The target is a restriction endonuclease subunit S from Gammaproteobacteria, or possibly one domain of it: MTDKQTVKFGDICKEVKLTTKDPIGDGYERYIGLEHLDSGSLKIKRWGSIIEDNPSFTRVFKKGQILFGKRRPYLRKAAVAEFDGICSSDILVLDVKDNKVNFELFYYLVKSEAVWAEAIRSSSGSLSPRTKFKSLANVEFKLPSSSELVSISNFLHNSSLVV

The starting binder is a 120-residue nanobody: QVQLQESGGGSVQAGGSLRLSCVASGSIFLAYAMDWYRQAPGKQRELVAGIDITGLTNYGDFVKGRFTISRDNAKNTVYLQMDSLKPEDTAVYYCAADVLRPNGQSTDYWGHGTQVTVSS

Predicted structure:
């Protein structure tokens, strides 16, 4: 019998805190605010132009990272970045903890009810409802079995959840 | 300065309906999200419903299809249609708005609340 191993969300991924003081000079063209994120899909369908809109954002994200809406998390907004850019400080930028972490597991956990339930719980009662990565990092999971990982990978590959 | 003005509260018998409205006025660039919260005496404030600028909605678990949030972006107004009201829905209902500035920064604003009382 195989037992499922318990891990924390913070063992799988980390918050990225990269910033820029000169987005255009650093070669960024696009930005993401909360209004550009969808619920129920990790695909990015909309973005802003830094040159056209001149946002005050300084947080940097890279292709393949997760953009996780931490403000009003009951809206359940998240996406996988399809390009490098800058984003609102109301977005957590998440990346795998190290190169040994399975990307499909990371994306699967980002969509999980356990992560979003904690995001909502830890944001409740606030006049400016926000979660923090510290709260999310402590969410525990039982790892899927090898056969479950294959099924999850096939599901993500056959849907709009994987960019 | 932004102000939120709720209306439509009051008393109703169980099984009845009420429609709440909240208008955001003042120096508004964009009301990105507008929400309804409620708080009963001795309880924590809880989300009733939220709606963003694109019409994406979310509801508290206790709503169970009885309430509907909607918004009119041109008027910066949010509505809450409350049907099949129960005595446990008795609370002060607060409007909240997440208002974006042109530079992309946002600020939360809250109304003063409107009382909803549901008698059995």
């Amino acid at each position: 019998m195989t037992d499922k191993q318990t891990v924390k969300f913070g063992d799988i991924c980390k918050e990225v805190k990269l910033t820029t003081k000169d987005p255009i000079g650093d070669g960024y063209e696009r930005y993401i605010g909360l209004e550009h994120l969808d619920s129920g899909s990790l695909k990015i369908k909309r973005w802003g132009s830094i040159i056209e809109d001149n946002p005050s954002f300084t947080r940097v994200f890279k292709k393949g990272q997760i953009l996780f809406g931490k403000r009003r998390p009951y809206l359940r907004k998240a996406a996988v970045a399809e390009f490098d850019g800058i984003c609102s400080s109301d977005i957590l930028v998440l990346d795998v903890k190290d190169n040994k972490v399975n990307f499909e597991l990371f994306y699967y956990l980002v969509k999980s009810e356990a992560v979003w339930a904690e995001a909502i719980r830890s944001s409740s009662g606030s006049l400016s409802p926000r979660t923090k990565f510290k709260s999310l990092a402590n969410v525990e999971f039982k790892l899927p079995s090898s056969s479950e990982l294959v099924s999850i990978s096939n599901f993500l590959h056959n849907s709009s959840l994987v960019v | 300065q932004v102000q939120l003005q709720e209306s439509g509260g009051g008393s109703v018998q169980a099984g009845g309906s009420l429609r709440l409205s909240c208008v955001a006025s003042g120096s508004i660039f964009l009301a990105y999200a507008m929400d309804w919260y409620r708080q009963a005496p001795g309880k924590q404030r809880e989300l009733v419903a939220g709606i963003d600028i694109t019409g994406l909605t979310n509801y508290g678990d206790f709503v169970k299809g009885r309430f509907t949030i909607s918004r009119d972006n041109a008027k910066n107004t949010v509505y809450l249609q409350m049907d099949s009201l129960k005595p446990e829905d008795t609370a002060v209902y607060y409007c909240a708005a997440d208002v974006l500035r042109p530079n992309g920064q946002s600020t939360d604003y809250w109304g003063h609340g409107t009382q909803v009382t549901v008698s059995s």

The site on the target includes the basic residues Arg71, Arg72 and Lys77, helical stretches carrying Leu34, Glu35, Tyr74 and Leu75, and loops around Ser56 and Ser128. Numbering is sequential along each chain and follows no antibody scheme. All structures and binding changes here are computed, not measured. Each candidate mutates the parent, the best design so far.

## Candidate 1: Y32G

Problem: The binder's Tyr32, in CDR1, rests against target Leu34 and Glu35 and hydrogen-bonds to Lys77 and the Leu34 backbone. Does Y32G reduce binding?

Solution: Yes, predicted binding falls, and no reliable pose emerges. Glycine has no side chain, so it presumably gives up both the ring's packing and the hydroxyl's bonds.

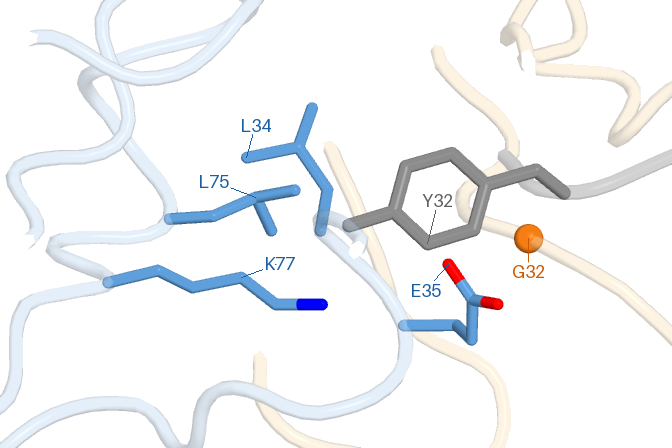
Y32G, with the old residue in gray, the new in orange, and target Leu34, Glu35, Leu75 and Lys77 in blue. The close-ups each come from a single predicted structure, whose polar contacts are dashed; the text counts only contacts that most of the models share.

## Candidate 2: S106P

Problem: Ser106 in CDR3 grazes target Arg71 and Asp90. True or false: S106P and the parent bind about equally?

Solution: False; the variant is predicted to bind worse, and its placement is uncertain. With so little contact to lose, the likelier cause is proline restricting the loop's backbone.

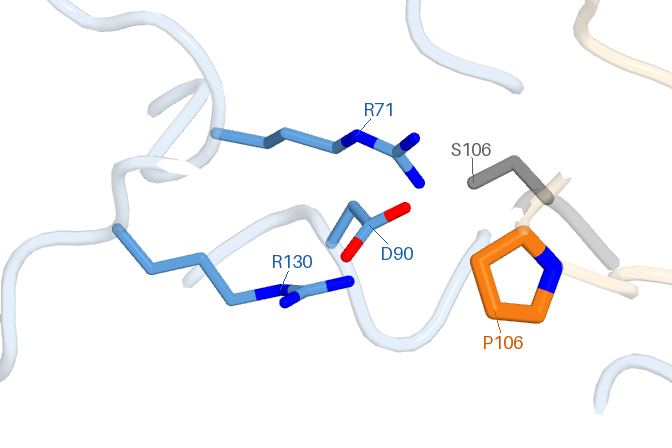
S106P beside target Arg71, Asp90 and Arg130.

## Candidate 3: D108Q

Problem: Asp108 in CDR3 forms salt bridges with target Arg71 and Arg72 and hydrogen-bonds to Ser128. Is D108Q beneficial, detrimental or neutral?

Solution: Strongly detrimental in the prediction, with no dependable pose. Glutamine can still hydrogen-bond, but it lacks the negative charge that these arginines appear to need.

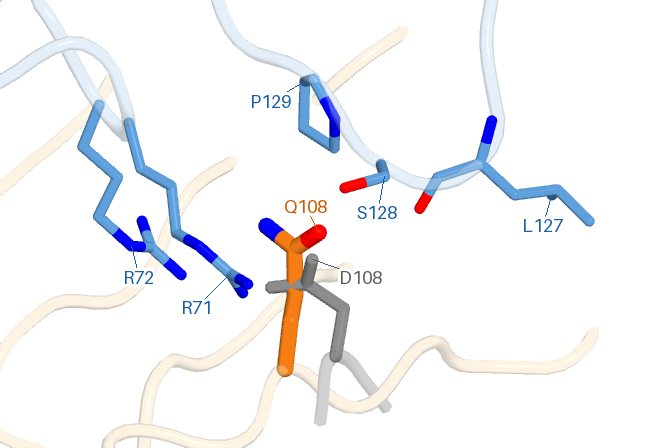
D108Q with target Arg71, Arg72 and Ser128.

## Candidate 4: D35Y

Problem: Asp35 in CDR1 lies against target Arg72, forms a salt bridge with it and hydrogen-bonds to Tyr74. Is D35Y worth making?

Solution: Probably not; binding is predicted to fall sharply. The pose is unresolved, but tyrosine removes the charge and may well crowd its neighbors.

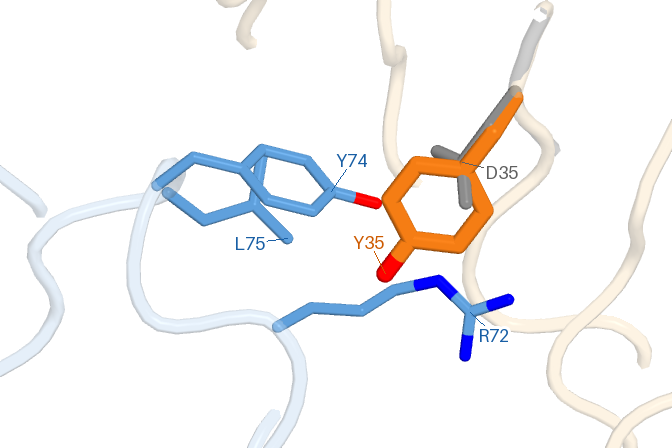
D35Y laid onto the parent's pose, near target Arg72, Tyr74 and Leu75.

## Candidate 5: L100M

Problem: Leu100 in CDR3 only brushes target Glu35. Does L100M reduce binding?

Solution: No, predicted binding holds. Methionine settles against Glu35, but binder Leu56 loses contact with target Ser39, and binder Asn58 loses its hydrogen bond to the backbone of target Tyr74. These changes may cancel out, and the parent stays.

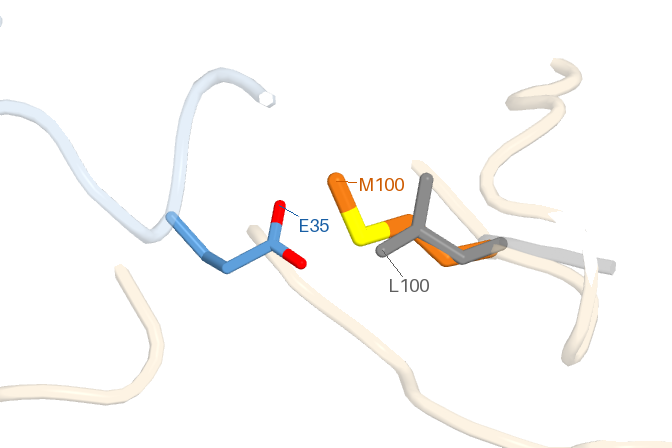
L100M next to target Glu35.

## Candidate 6: D35V

Problem: Binder Asp35 pairs with target Arg72 and hydrogen-bonds to Tyr74. True or false: D35V binds about as well as the parent?

Solution: False; computed binding is weaker, with no trustworthy pose. Valine and tyrosine both sacrifice the salt bridge, and valine may cost less because it is smaller.

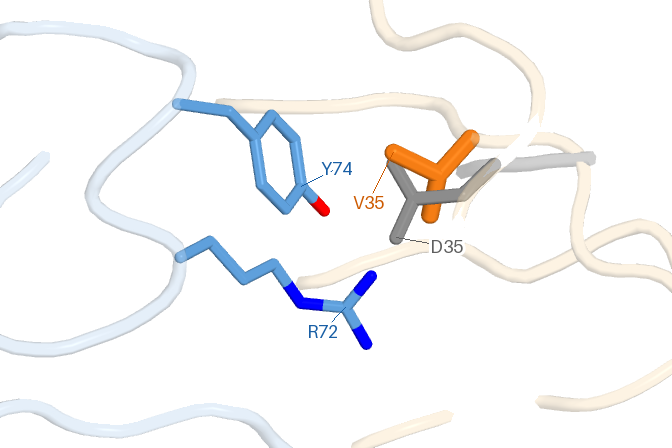
D35V beside target Arg72 and Tyr74.

## Candidate 7: N58F

Problem: Asn58 in CDR2 touches target Tyr74 and hydrogen-bonds to its backbone. Which label fits N58F: beneficial, detrimental or neutral?

Solution: Beneficial, by prediction, and this becomes the parent. Phe58 stays against Tyr74, where an aromatic surface plausibly outweighs the lost hydrogen bond. Elsewhere, binder Tyr32 and Leu100 gain packing against target Lys77 and Glu35, respectively. Tyr32 loses its bond to the target's Leu34 backbone, and binder Leu56 leaves target Ser39.

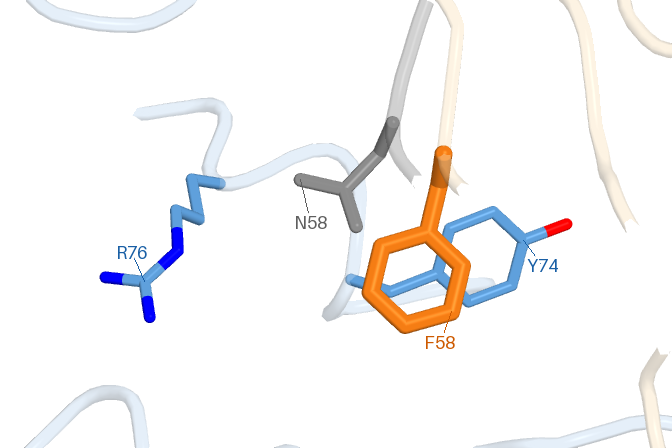
N58F with target Tyr74 and Arg76.

## Candidate 8: N103T

Problem: Asn103 in CDR3 nestles against target Ser56, and their backbones share a hydrogen bond. Is N103T worth it?

Solution: Probably not; binding is expected to drop. Threonine keeps the backbone bond but loses the packing, perhaps because its shorter, branched side chain fits less well.

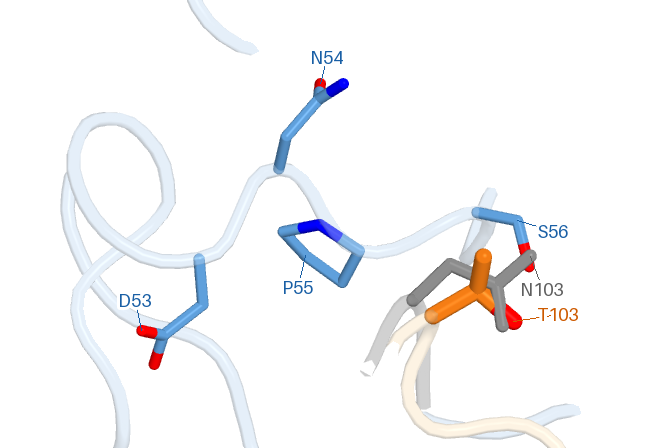
N103T near target Asp53, Asn54, Pro55 and Ser56.

## Candidate 9: N103S

Problem: The parent retains Asn103, with its packing and backbone bond to target Ser56. Does N103S reduce binding?

Solution: Yes, modelled binding declines. Serine only skims target Pro55 and Ser56, and the backbone bond disappears. Together with threonine, this suggests that asparagine's fit matters beyond the backbone bond alone.

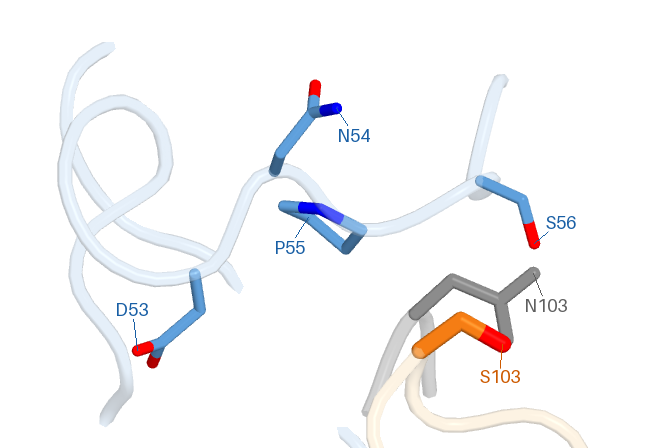
N103S near target Asp53, Asn54, Pro55 and Ser56.

## Candidate 10: L56F

Problem: Leu56 in CDR2 now leans on target Leu75. True or false: L56F and the parent bind about equally?

Solution: False; the variant is predicted to bind better, and L56F joins N58F in the parent. Phe56 keeps the Leu75 contact and reaches target Ser39. The larger ring probably covers this patch more fully, although binder Tyr32 loses its hydrogen bond to target Lys77.

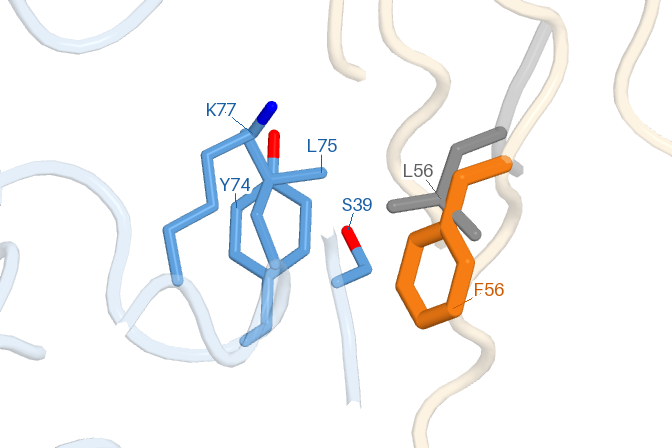
L56F with target Ser39, Tyr74, Leu75 and Lys77.

## Candidate 11: D52F

Problem: Asp52 in CDR2 sits against target Leu75 and forms a salt bridge with Lys77. Is D52F beneficial, detrimental or neutral?

Solution: Detrimental, with a large predicted loss and no convincing pose. Phenylalanine probably deprives the lysine of its charge partner while adding awkward bulk.

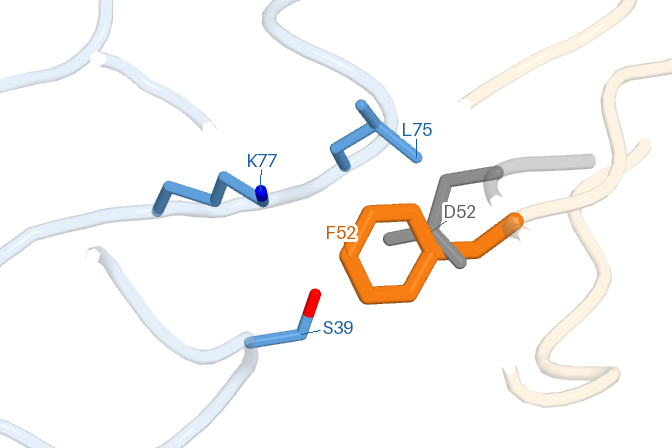
D52F beside target Ser39, Leu75 and Lys77.

## Candidate 12: T107Q

Problem: Thr107 in CDR3 makes glancing contact with target Arg71. Is T107Q worthwhile?

Solution: Not for binding; little change is expected, and the parent stays. Glutamine also scarcely reaches Arg71, which may explain the tolerance. Binder Gln105 loses a hydrogen bond to target Ser56 at no evident cost.

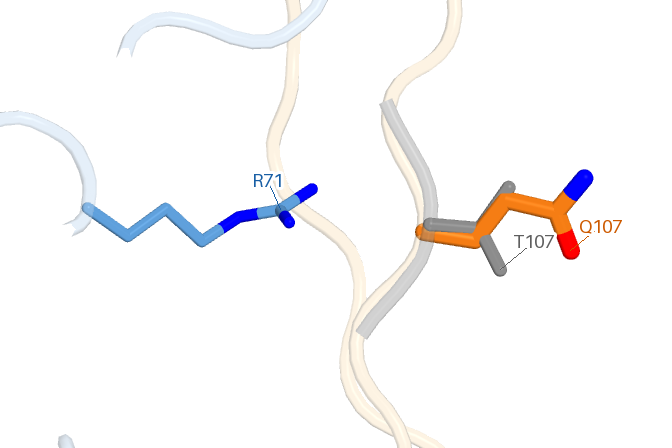
T107Q next to target Arg71.

## Candidate 13: G50F

Problem: Gly50 in CDR2 lies just within reach of target Tyr74. Does G50F reduce binding?

Solution: Yes, predicted binding falls steeply, and the binder cannot be placed with confidence. Glycine may leave room for Tyr74 that a phenyl ring would take away.

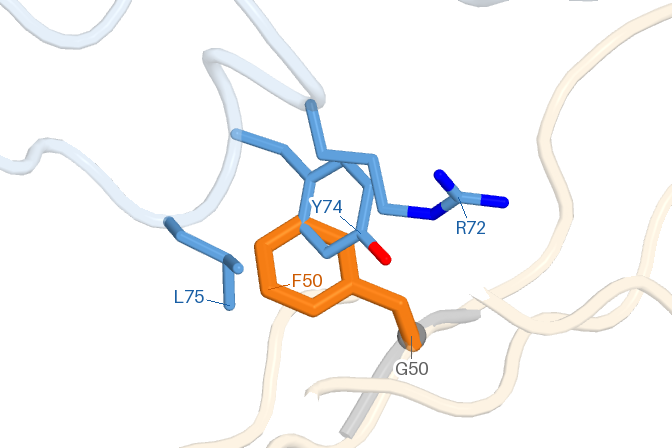
G50F laid onto the parent's pose, near target Arg72, Tyr74 and Leu75.

## Candidate 14: I51L

Problem: Ile51 in CDR2 has no consistent contact with the target. True or false: I51L binds about as well as the parent?

Solution: True, according to the prediction. Leucine makes no lasting contact either, so this conservative swap probably leaves the interface alone. The parent keeps Ile51.

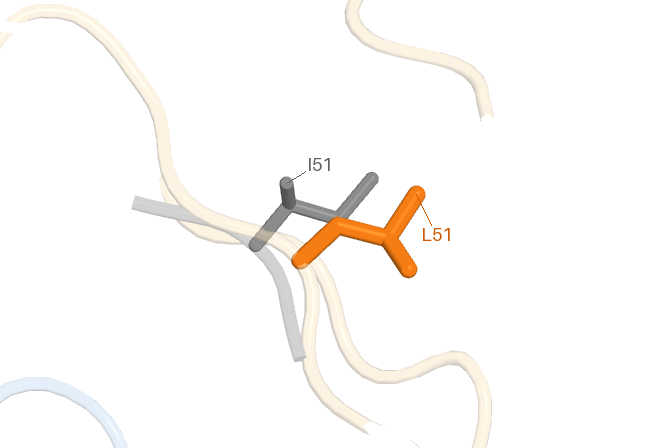
I51L, with no target residue close enough to draw.

## Candidate 15: S106Y

Problem: In the current parent, Ser106 rests against target Arg71. Is S106Y beneficial, detrimental or neutral?

Solution: Beneficial; predicted binding improves, and the mutation is kept. Tyr106 packs against target Leu34 and Arg71 and hydrogen-bonds to the Glu35 side chain and the backbones of Leu34 and Glu35. Its reach seems to outweigh the loss of binder Asp35's packing with target Arg72 and binder Gln105's bond to target Ser56.

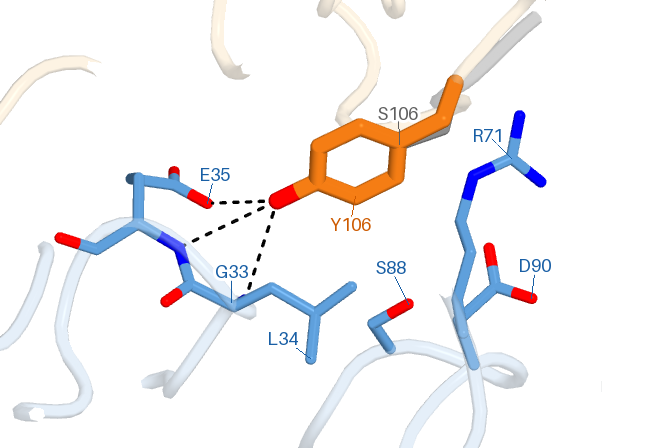
S106Y among target Leu34, Glu35, Arg71 and Asp90.

## What this target wants

The best design carries L56F, N58F and S106Y and is predicted to bind far better than the starting nanobody: QVQLQESGGGSVQAGGSLRLSCVASGSIFLAYAMDWYRQAPGKQRELVAGIDITGFTFYGDFVKGRFTISRDNAKNTVYLQMDSLKPEDTAVYYCAADVLRPNGQYTDYWGHGTQVTVSS

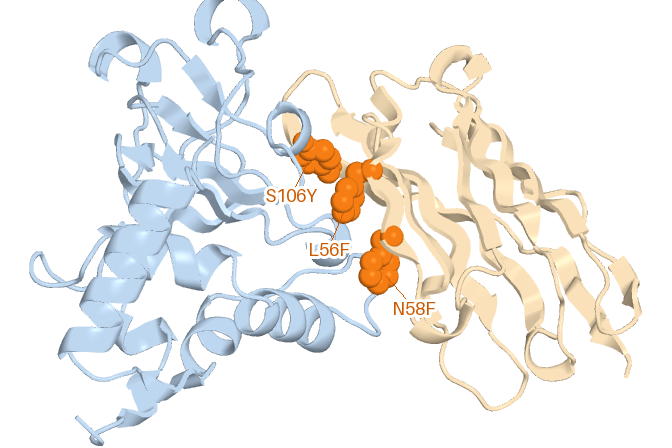
The final complex, with the target in pale blue, the binder in pale orange, and the L56F, N58F and S106Y side chains as orange spheres.

The predictions favor acidic side chains opposite the target's basic ones. Binder Asp35 pairs with target Arg72, Asp52 with Lys77, and Asp108 with Arg71 and Arg72. Every replacement tried at these positions lowers predicted binding. Binder Asp98 also pairs with both arginines, though no candidate tests it.

Around those charges, the predictions favor aromatic rings: Tyr32 and Tyr106 against target Leu34 and Glu35, Phe56 across target Ser39 and Leu75, and Phe58 on target Tyr74. The binder's untested framework residues Leu47 and Trp110 add packing against target Tyr74 and Leu127, respectively.

The binder changes to avoid, by these predictions, are removing the paired aspartates, putting a bulky ring at Gly50, stripping Tyr32 to glycine, shortening Asn103 to threonine or serine, and placing proline at 106. Positions 51, 100 and 107 tolerate the swaps tried, with no expected gain.